Substitutions in a minibinder against the flagellar secretion chaperone FliS

The target was FliS from Paenibacillaceae: MIQSQPNKYLENSIQTASPAQLLVMLCDGGIRFCKLAIDDIRKNDLGAAHEHIFKAQDIVSEFVITLDQTAPIANDLLRIYDYMIYRLIHANTKKDIEALEEVMGFLKELKETWVQAAKLISAQRSGVPNG

The starting minibinder was: EEEEEEGLSPEERELRREARELREEVESSPDPEEALRQVERDADDDADWKRFILVVRDLLRGGDGLAELELEAFRALRARRR

Folding the sequences together gives this model.
Amino acid sequence: MIQSQPNKYLENSIQTASPAQLLVMLCDGGIRFCKLAIDDIRKNDLGAAHEHIFKAQDIVSEFVITLDQTAPIANDLLRIYDYMIYRLIHANTKKDIEALEEVMGFLKELKETWVQAAKLISAQRSGVPNG
Amino acid sequence: EEEEEEGLSPEERELRREARELREEVESSPDPEEALRQVERDADDDADWKRFILVVRDLLRGGDGLAELELEAFRALRARRR
Repeated sequence: MIQSQPNKYLENSIQTASPAQLLVMLCDGGIRFCKLAIDDIRKNDLGAAHEHIFKAQDIVSEFVITLDQTAPIANDLLRIYDYMIYRLIHANTKKDIEALEEVMGFLKELKETWVQAAKLISAQRSGVPNG
Repeated sequence: EEEEEEGLSPEERELRREARELREEVESSPDPEEALRQVERDADDDADWKRFILVVRDLLRGGDGLAELELEAFRALRARRR
């Protein structure tokens, strides 16, 4: 019927295989778990809150674990991730909704940043000019 | 015996084996991104979640360009903080 060979395969491979798409998927998950944890705290289901906050911690830990520490800016990103983990631990200990909202804000900002960075890199590669 | 799995607990070895199988299923899917999202949505217990995380870790580590992406992302974050 329709030719979807190069466009669909290339776009799906880039989205699935690209670091940006994977990091965006983790950000979406982290935001979702923070939202769930806020709801859990509001309805006083602290066991569920603990579980959801821990999954958000797992996600931010993946940012740390996969951070290329040979990158020139690895320490700067690590400081951001460490702060997020610190706030998630605080949120779990104190059942602090404001800490969860702060982490959600960082995850949303990171998500947008991964998308922007990927577009800039893609534009540089497809910009083909030798300049 | 020289493989890094030697020092893992039996439970951790099983999770890694299952994650490799899951990664193969995701990669062989007609739509790998959708398959991976479905794995996340279906994760119910701790083992399901850990397998999902391990698949994502493997894909991130196997891809080129992570360091370049991280550099550009940091630059973008600094620009917003001016």

Every structure and binding outcome described here came from computation rather than experiment.

In step 1, given L60R+D64Y, the variant was expected to fall far short of the starting design, which remained the current lead. In the binder's third helix, L60 had rested against target P19, L22, L23 and T66. Arginine hydrogen-bonded to T66 but left P19 and L23, while the new loop tyrosine reached target T16, A17, P19 and L22. The pose shifted, perhaps because a charge suited this largely nonpolar patch poorly.

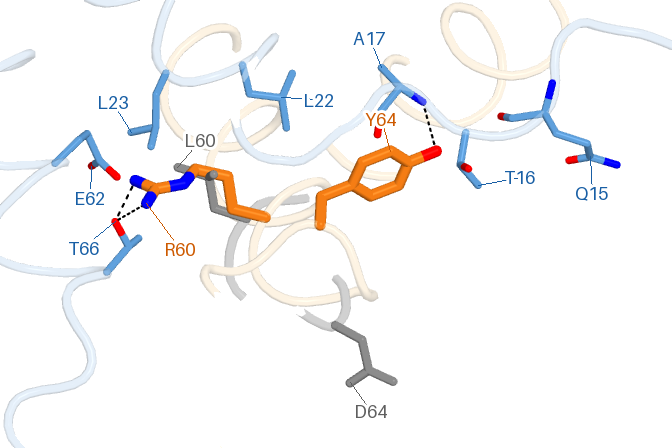
L60R+D64Y near target A17, L22, L23 and T66, with old side chains gray, new ones orange and target residues blue. These views use one predicted model apiece and draw its polar contacts as dashes; only those that persist from model to model count as bonds in the text.

In step 2, the binder bearing E40Q+L71M+R80L was predicted to underperform the current lead badly. Binder position 40 traded its salt bridge with target R32 for a hydrogen bond to the M25 backbone, and position 71 moved from target I73 to P72. Leucine at 80 gave up arginine's bonds to target E109 and E112. The lost charge pairs were a plausible cause, though none was tested alone here.

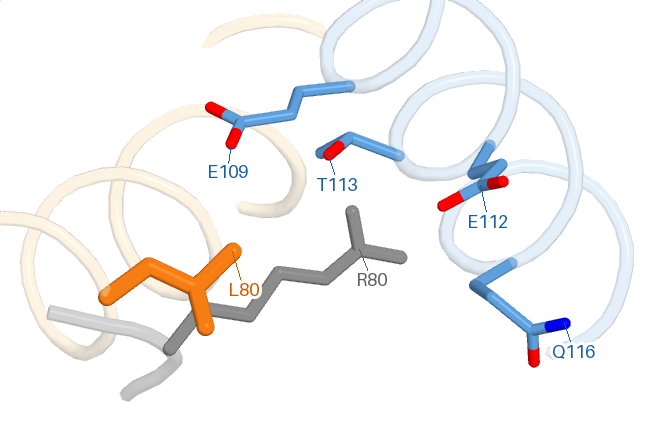
R80L near target E109, E112, T113 and Q116.

With E68D+L71I+A73E in step 3, the binder was expected to bind far less tightly. The variant could not be placed reliably, so its contacts were unknown. In the current lead, these fourth-helix positions had met target I121, R125, I73 and W114. Replacing the small binder A73 with a charged residue beside target W114 was one possible problem.

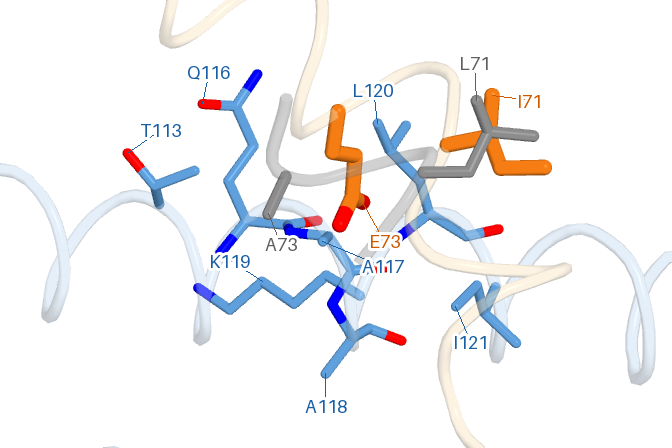
A73E and L71I, laid onto the earlier design's pose, near target T113, A117, L120 and I121.

Step 4 introduced A76I, and the model output indicated improved binding. Binder A76, in the fourth helix, had only grazed target T113, whereas isoleucine lay against T113, Q116, A117 and L120. The larger nonpolar side chain probably filled unused space along this target helix. Binder E72 also reached target L120, and binder R80 moved its hydrogen bond from the target E109 backbone to Q116. This variant became the current lead.

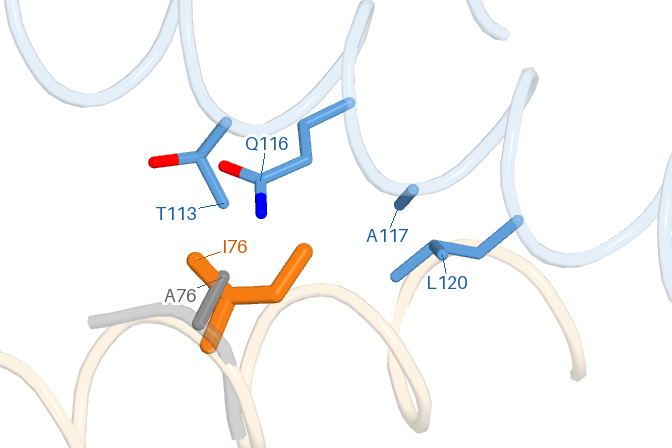
A76I near target T113, Q116, A117 and L120.

For the L60S variant of step 5, predicted binding deteriorated sharply. Serine kept only a faint contact with target L22, where leucine had covered P19, L22, L23 and T66, and binder W49 lost its hydrogen bond to target D58. Together with step 1, this suggested that the patch needed a sizeable nonpolar side chain.

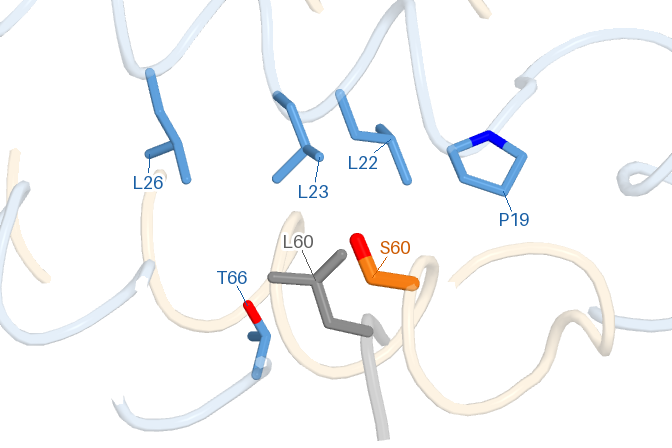
L60S near target P19, L22, L23 and T66.

In step 6, given E33V+E70L, the variant was expected to roughly equal the current lead, and it was not kept. In the binder's second helix, valine gave up a hydrogen bond to target Q21 but touched A17, Q21 and M25. Leucine at 70 retained target L77 and W114 while losing L67. Both substitutions may have been neutral, or they may have cancelled out.

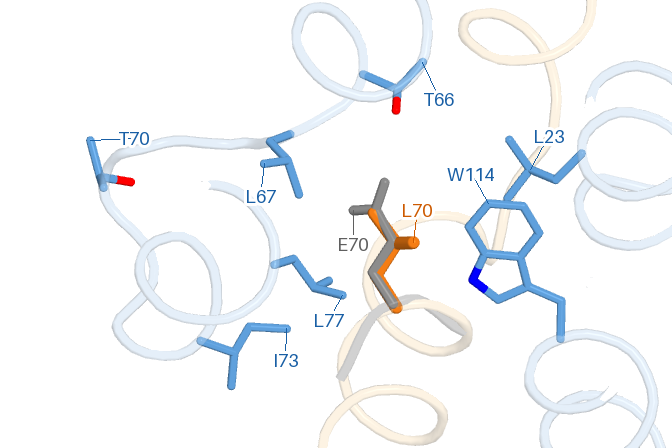
E70L near target L67, L77 and W114.

In step 7, the binder bearing I53V+L59I+E68F underperformed the current lead in the prediction. Binder positions 53 and 59 still met target E62 and L22, respectively, but phenylalanine at 68 scarcely reached target I121, which glutamate had lain against. That was the clearest change, although the contacts did not establish a cause.

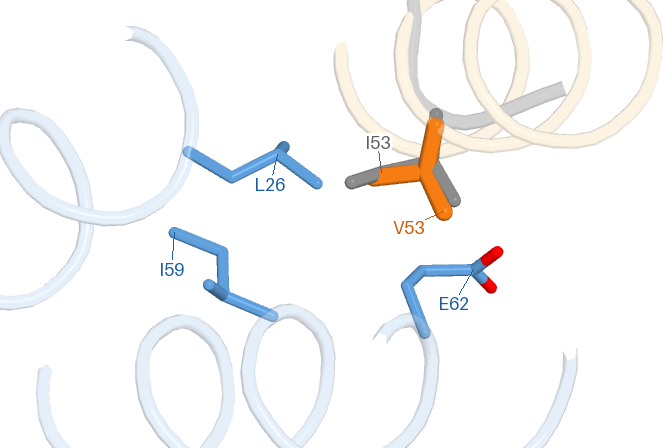
I53V near target L26, I59 and E62.

With I53L+L66Q+F74A in step 8, the binder was expected to bind more tightly. Leucine at 53 added target D58 to its contact with E62. Glutamine at 66, early in the fourth helix, touched target P19 and hydrogen-bonded to both the side chain and backbone of target T66, which leucine's side chain could not do. Alanine at 74 kept target I73 and exchanged D76 for L77. The new hydrogen bonds may have helped, but the gain belonged to the whole set, which was carried into the current lead.

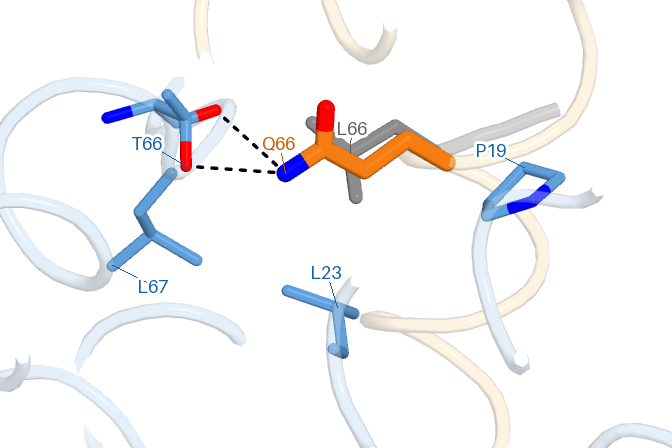
L66Q near target P19, L23, T66 and L67.

Step 9 introduced E33D+L36R+E72R, and the model output indicated severely impaired binding. Binder positions 33 and 36 lost their hold on target Q21 and M25. Arginine at 72 hydrogen-bonded to target Q124 but left I121. Binder R37 and E40 also parted from target M25 and R32, suggesting that the second helix had loosened, possibly because a charge had replaced leucine beside the methionine.

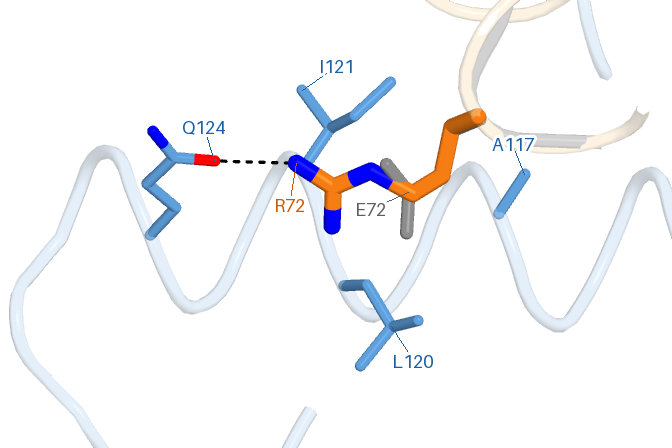
E72R near target A117, L120, I121 and Q124.

For the E40M variant of step 10, predicted binding was essentially unchanged, and the current lead stayed. Methionine exchanged the salt bridge with target R32 for contact with target M25 and G29. That bridge therefore seemed replaceable, at least by nonpolar packing, which made its loss a weaker explanation for step 2.

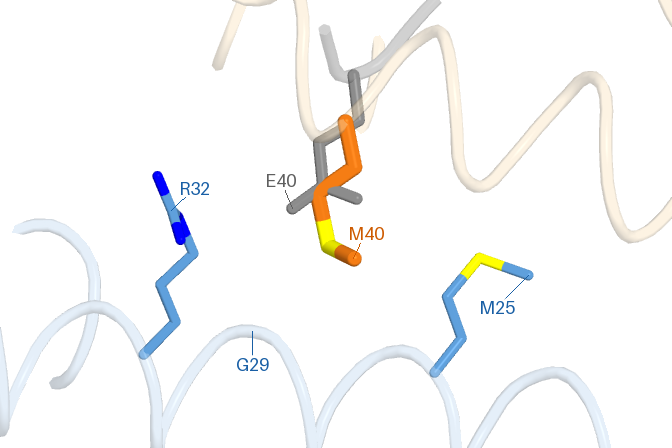
E40M near target M25, G29 and R32.

In step 11, given E33V+L59M, the variant was expected to surpass the current lead, and it took its place. Binder V33 again gave up the hydrogen bond to target Q21 and rested against A17 and Q21. Binder M59 met target L22, as leucine had, and binder Q66 left target P19. These contacts did little to explain the gain. E33V had also appeared in the neutral step 6, but with a different partner and background, so neither substitution could take the credit.

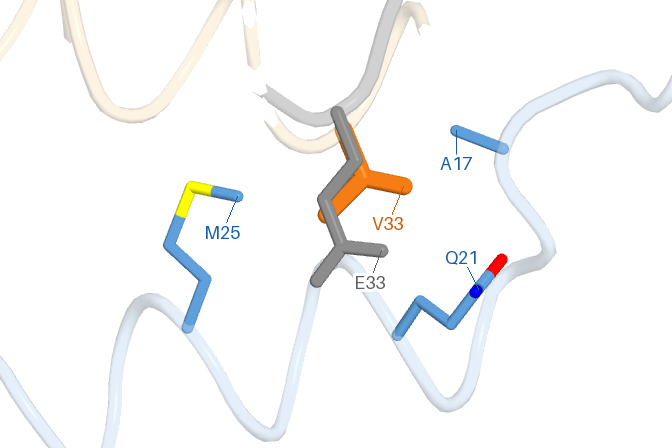
E33V near target A17, Q21 and M25.

In step 12, the binder bearing E72A was predicted to perform like the current lead and was not retained. Alanine still touched target A117 and I121 and lost only L120. The glutamate's charge and length seemed to contribute little, perhaps because binder I76 already covered target L120.

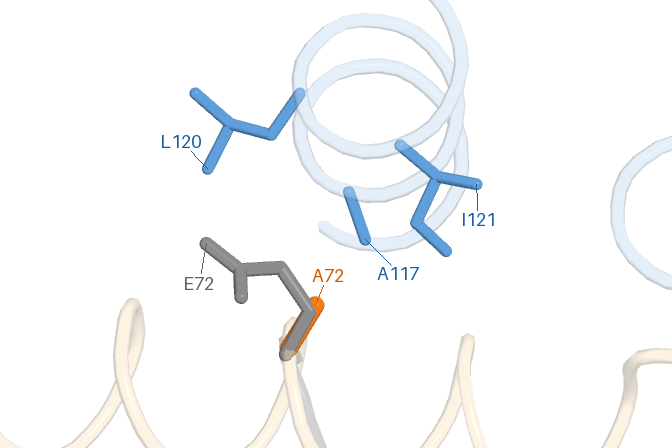
E72A near target A117, L120 and I121.

With L53M+M59I+R80Q in step 13, the binder was expected to bind much less tightly. Methionine at 53 added target I59, and isoleucine at 59 stayed on target L22. Glutamine at 80 lost arginine's salt bridge with target E109 and its hydrogen bonds to T113 and Q116, while binder L60 slipped off target L23. As in step 2, removing R80 was a likely but unisolated cause.

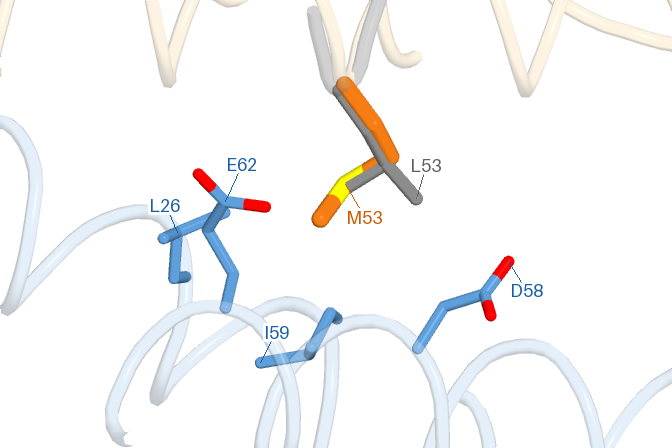
L53M near target D58, I59 and E62.

Step 14 introduced F52T+L53H+A73N, and the model output indicated greatly impaired binding. Threonine at 52 did not maintain phenylalanine's contact with target M25. Histidine at 53 moved from target D58 and E62 to F33 and I59, and binder W49 lost target D58. Asparagine at 73 gained a hydrogen bond to target T113, which apparently could not offset the disruption along the binder's third helix.

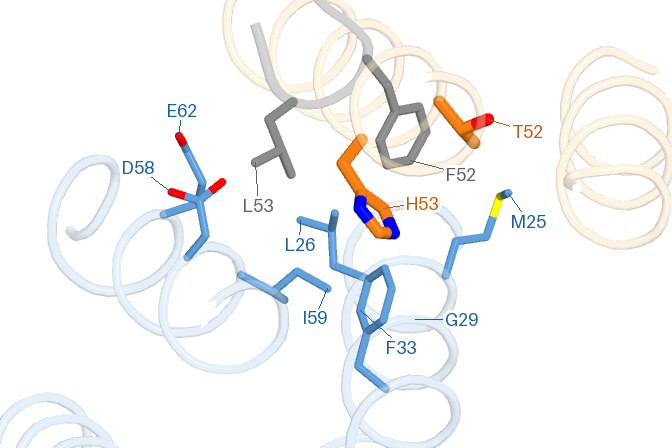
L53H and F52T near target M25, F33, D58, I59 and E62.

For the L69N+R78Q+R80K variant of step 15, predicted binding deteriorated. Binder L69 had nestled among target P19, A20, W114, A117, A118 and I121, and the polar asparagine kept only I121. Glutamine at 78 lost a salt bridge with target D76. Lysine at 80 preserved the charge but only brushed target E109, T113 and Q116. Any of these losses could have contributed.

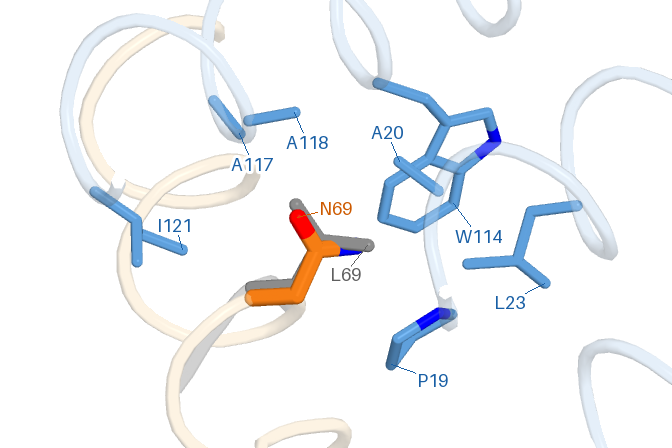
L69N near target P19, A20, W114, A117, A118 and I121.

In step 16, given S29I+L60T+A73V, the variant was expected to fall short of the current lead. Isoleucine in the binder loop at 29 only skimmed target I14. Threonine at 60 kept target P19 and L23 but lost L22 and T66, consistent with a need for leucine's reach. Valine at 73 added target T113, while binder E70 lost target W114, a possible sign of crowding.

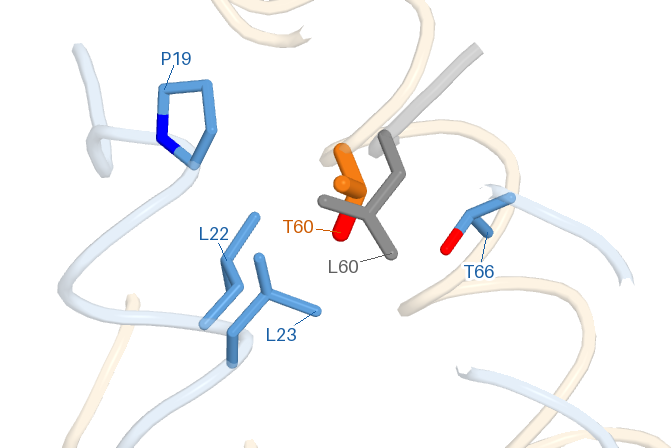
L60T near target P19, L22, L23 and T66.

In step 17, the binder bearing R57M+R78L was predicted to underperform the current lead by a wide margin. Methionine at 57 stayed near target E62 and T66 but lost I65 and the salt bridge with E62. Leucine at 78 kept target I73 but lost the bridge with D76. Leaving these acidic target residues without their partners probably caused the drop, though the separate costs were unknown.

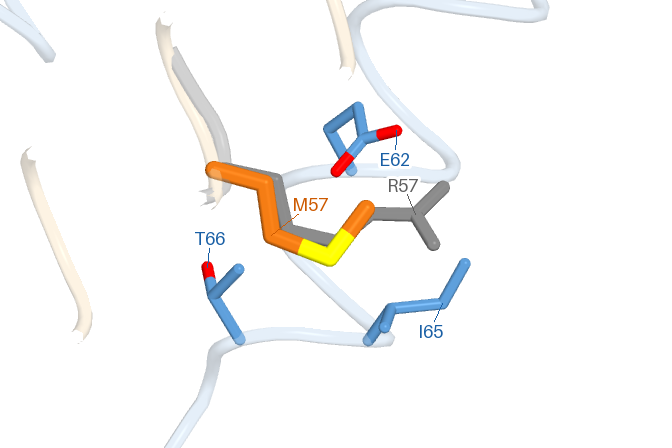
R57M near target E62, I65 and T66.

With A73Y in step 18, the binder was expected to bind less tightly. Alanine had touched only target W114, and tyrosine added target L77, L110 and T113. However, binder E70 lost target L77 and W114, and binder A67 lost target D68. The ring probably displaced its neighbors, in keeping with the poorer predictions for every variant that enlarged position 73.

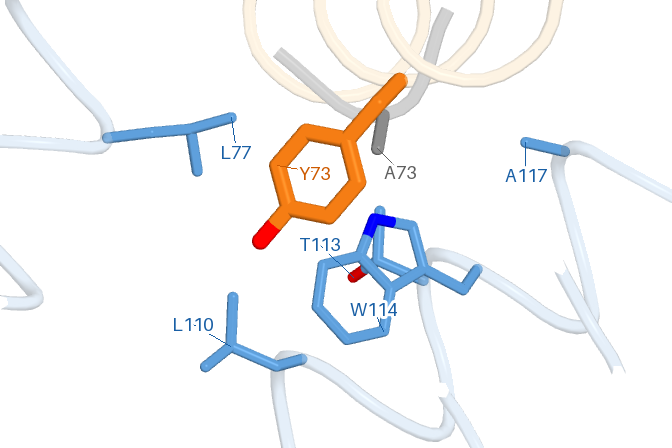
A73Y near target L77, L110, T113 and W114.

Step 19 introduced A67H, and the model output indicated essentially unaltered binding. Histidine kept alanine's contact with target D68 and added a hydrogen bond to it. A bond to this loop residue may have been worth little more than the water contacts it replaced, and the substitution was not kept.

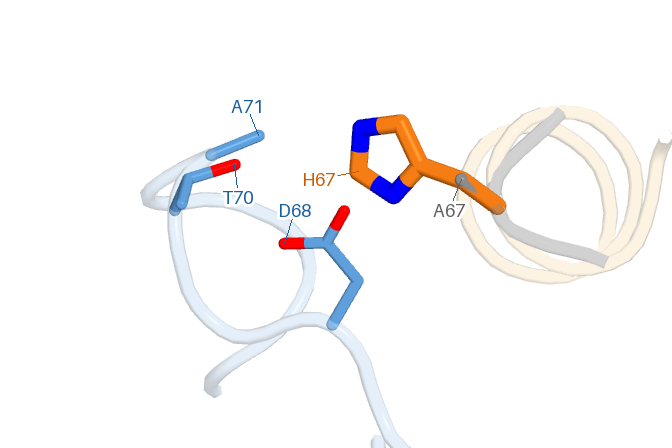
A67H near target D68, T70 and A71.

The best design overall came from step 11. It carried E33V+I53L+L59M+L66Q+F74A+A76I and was predicted to bind far better than the starting design, with a confidently modelled interface.

Its sequence was: EEEEEEGLSPEERELRREARELREEVESSPDPVEALRQVERDADDDADWKRFLLVVRDMLRGGDGQAELELEAARILRARRR

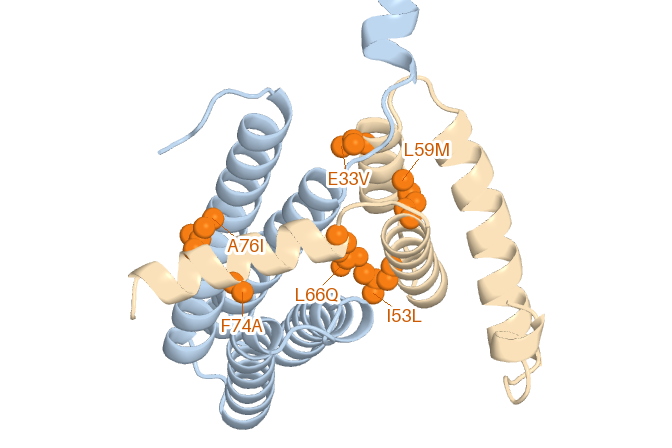
The final complex, with the target pale blue, the binder pale orange and side chains that differ from the start as orange spheres.

Against FliS, the predictions favored nonpolar side chains sized to their sites. The clearest cases were leucine at binder position 60 over target P19, L22 and L23, isoleucine at 76 against target T113 to L120, and a small alanine at 73 beside target W114. Evidence from combined substitutions also supported keeping binder L69 in its nonpolar pocket and binder L36 and F52 on target M25. Binder W49 lay against target F33, K55, D58 and I59 but was never varied.

Among polar contacts, the predictions favored binder R57, R78 and R80 facing target E62, D76 and E109, and binder Q66 bonding to target T66, although none was tested alone. Binder positions 40, 67 and 72 each tolerated a substitution. The changes to avoid were a small, polar or charged residue at 60, extra bulk at 73, and loss of those arginines.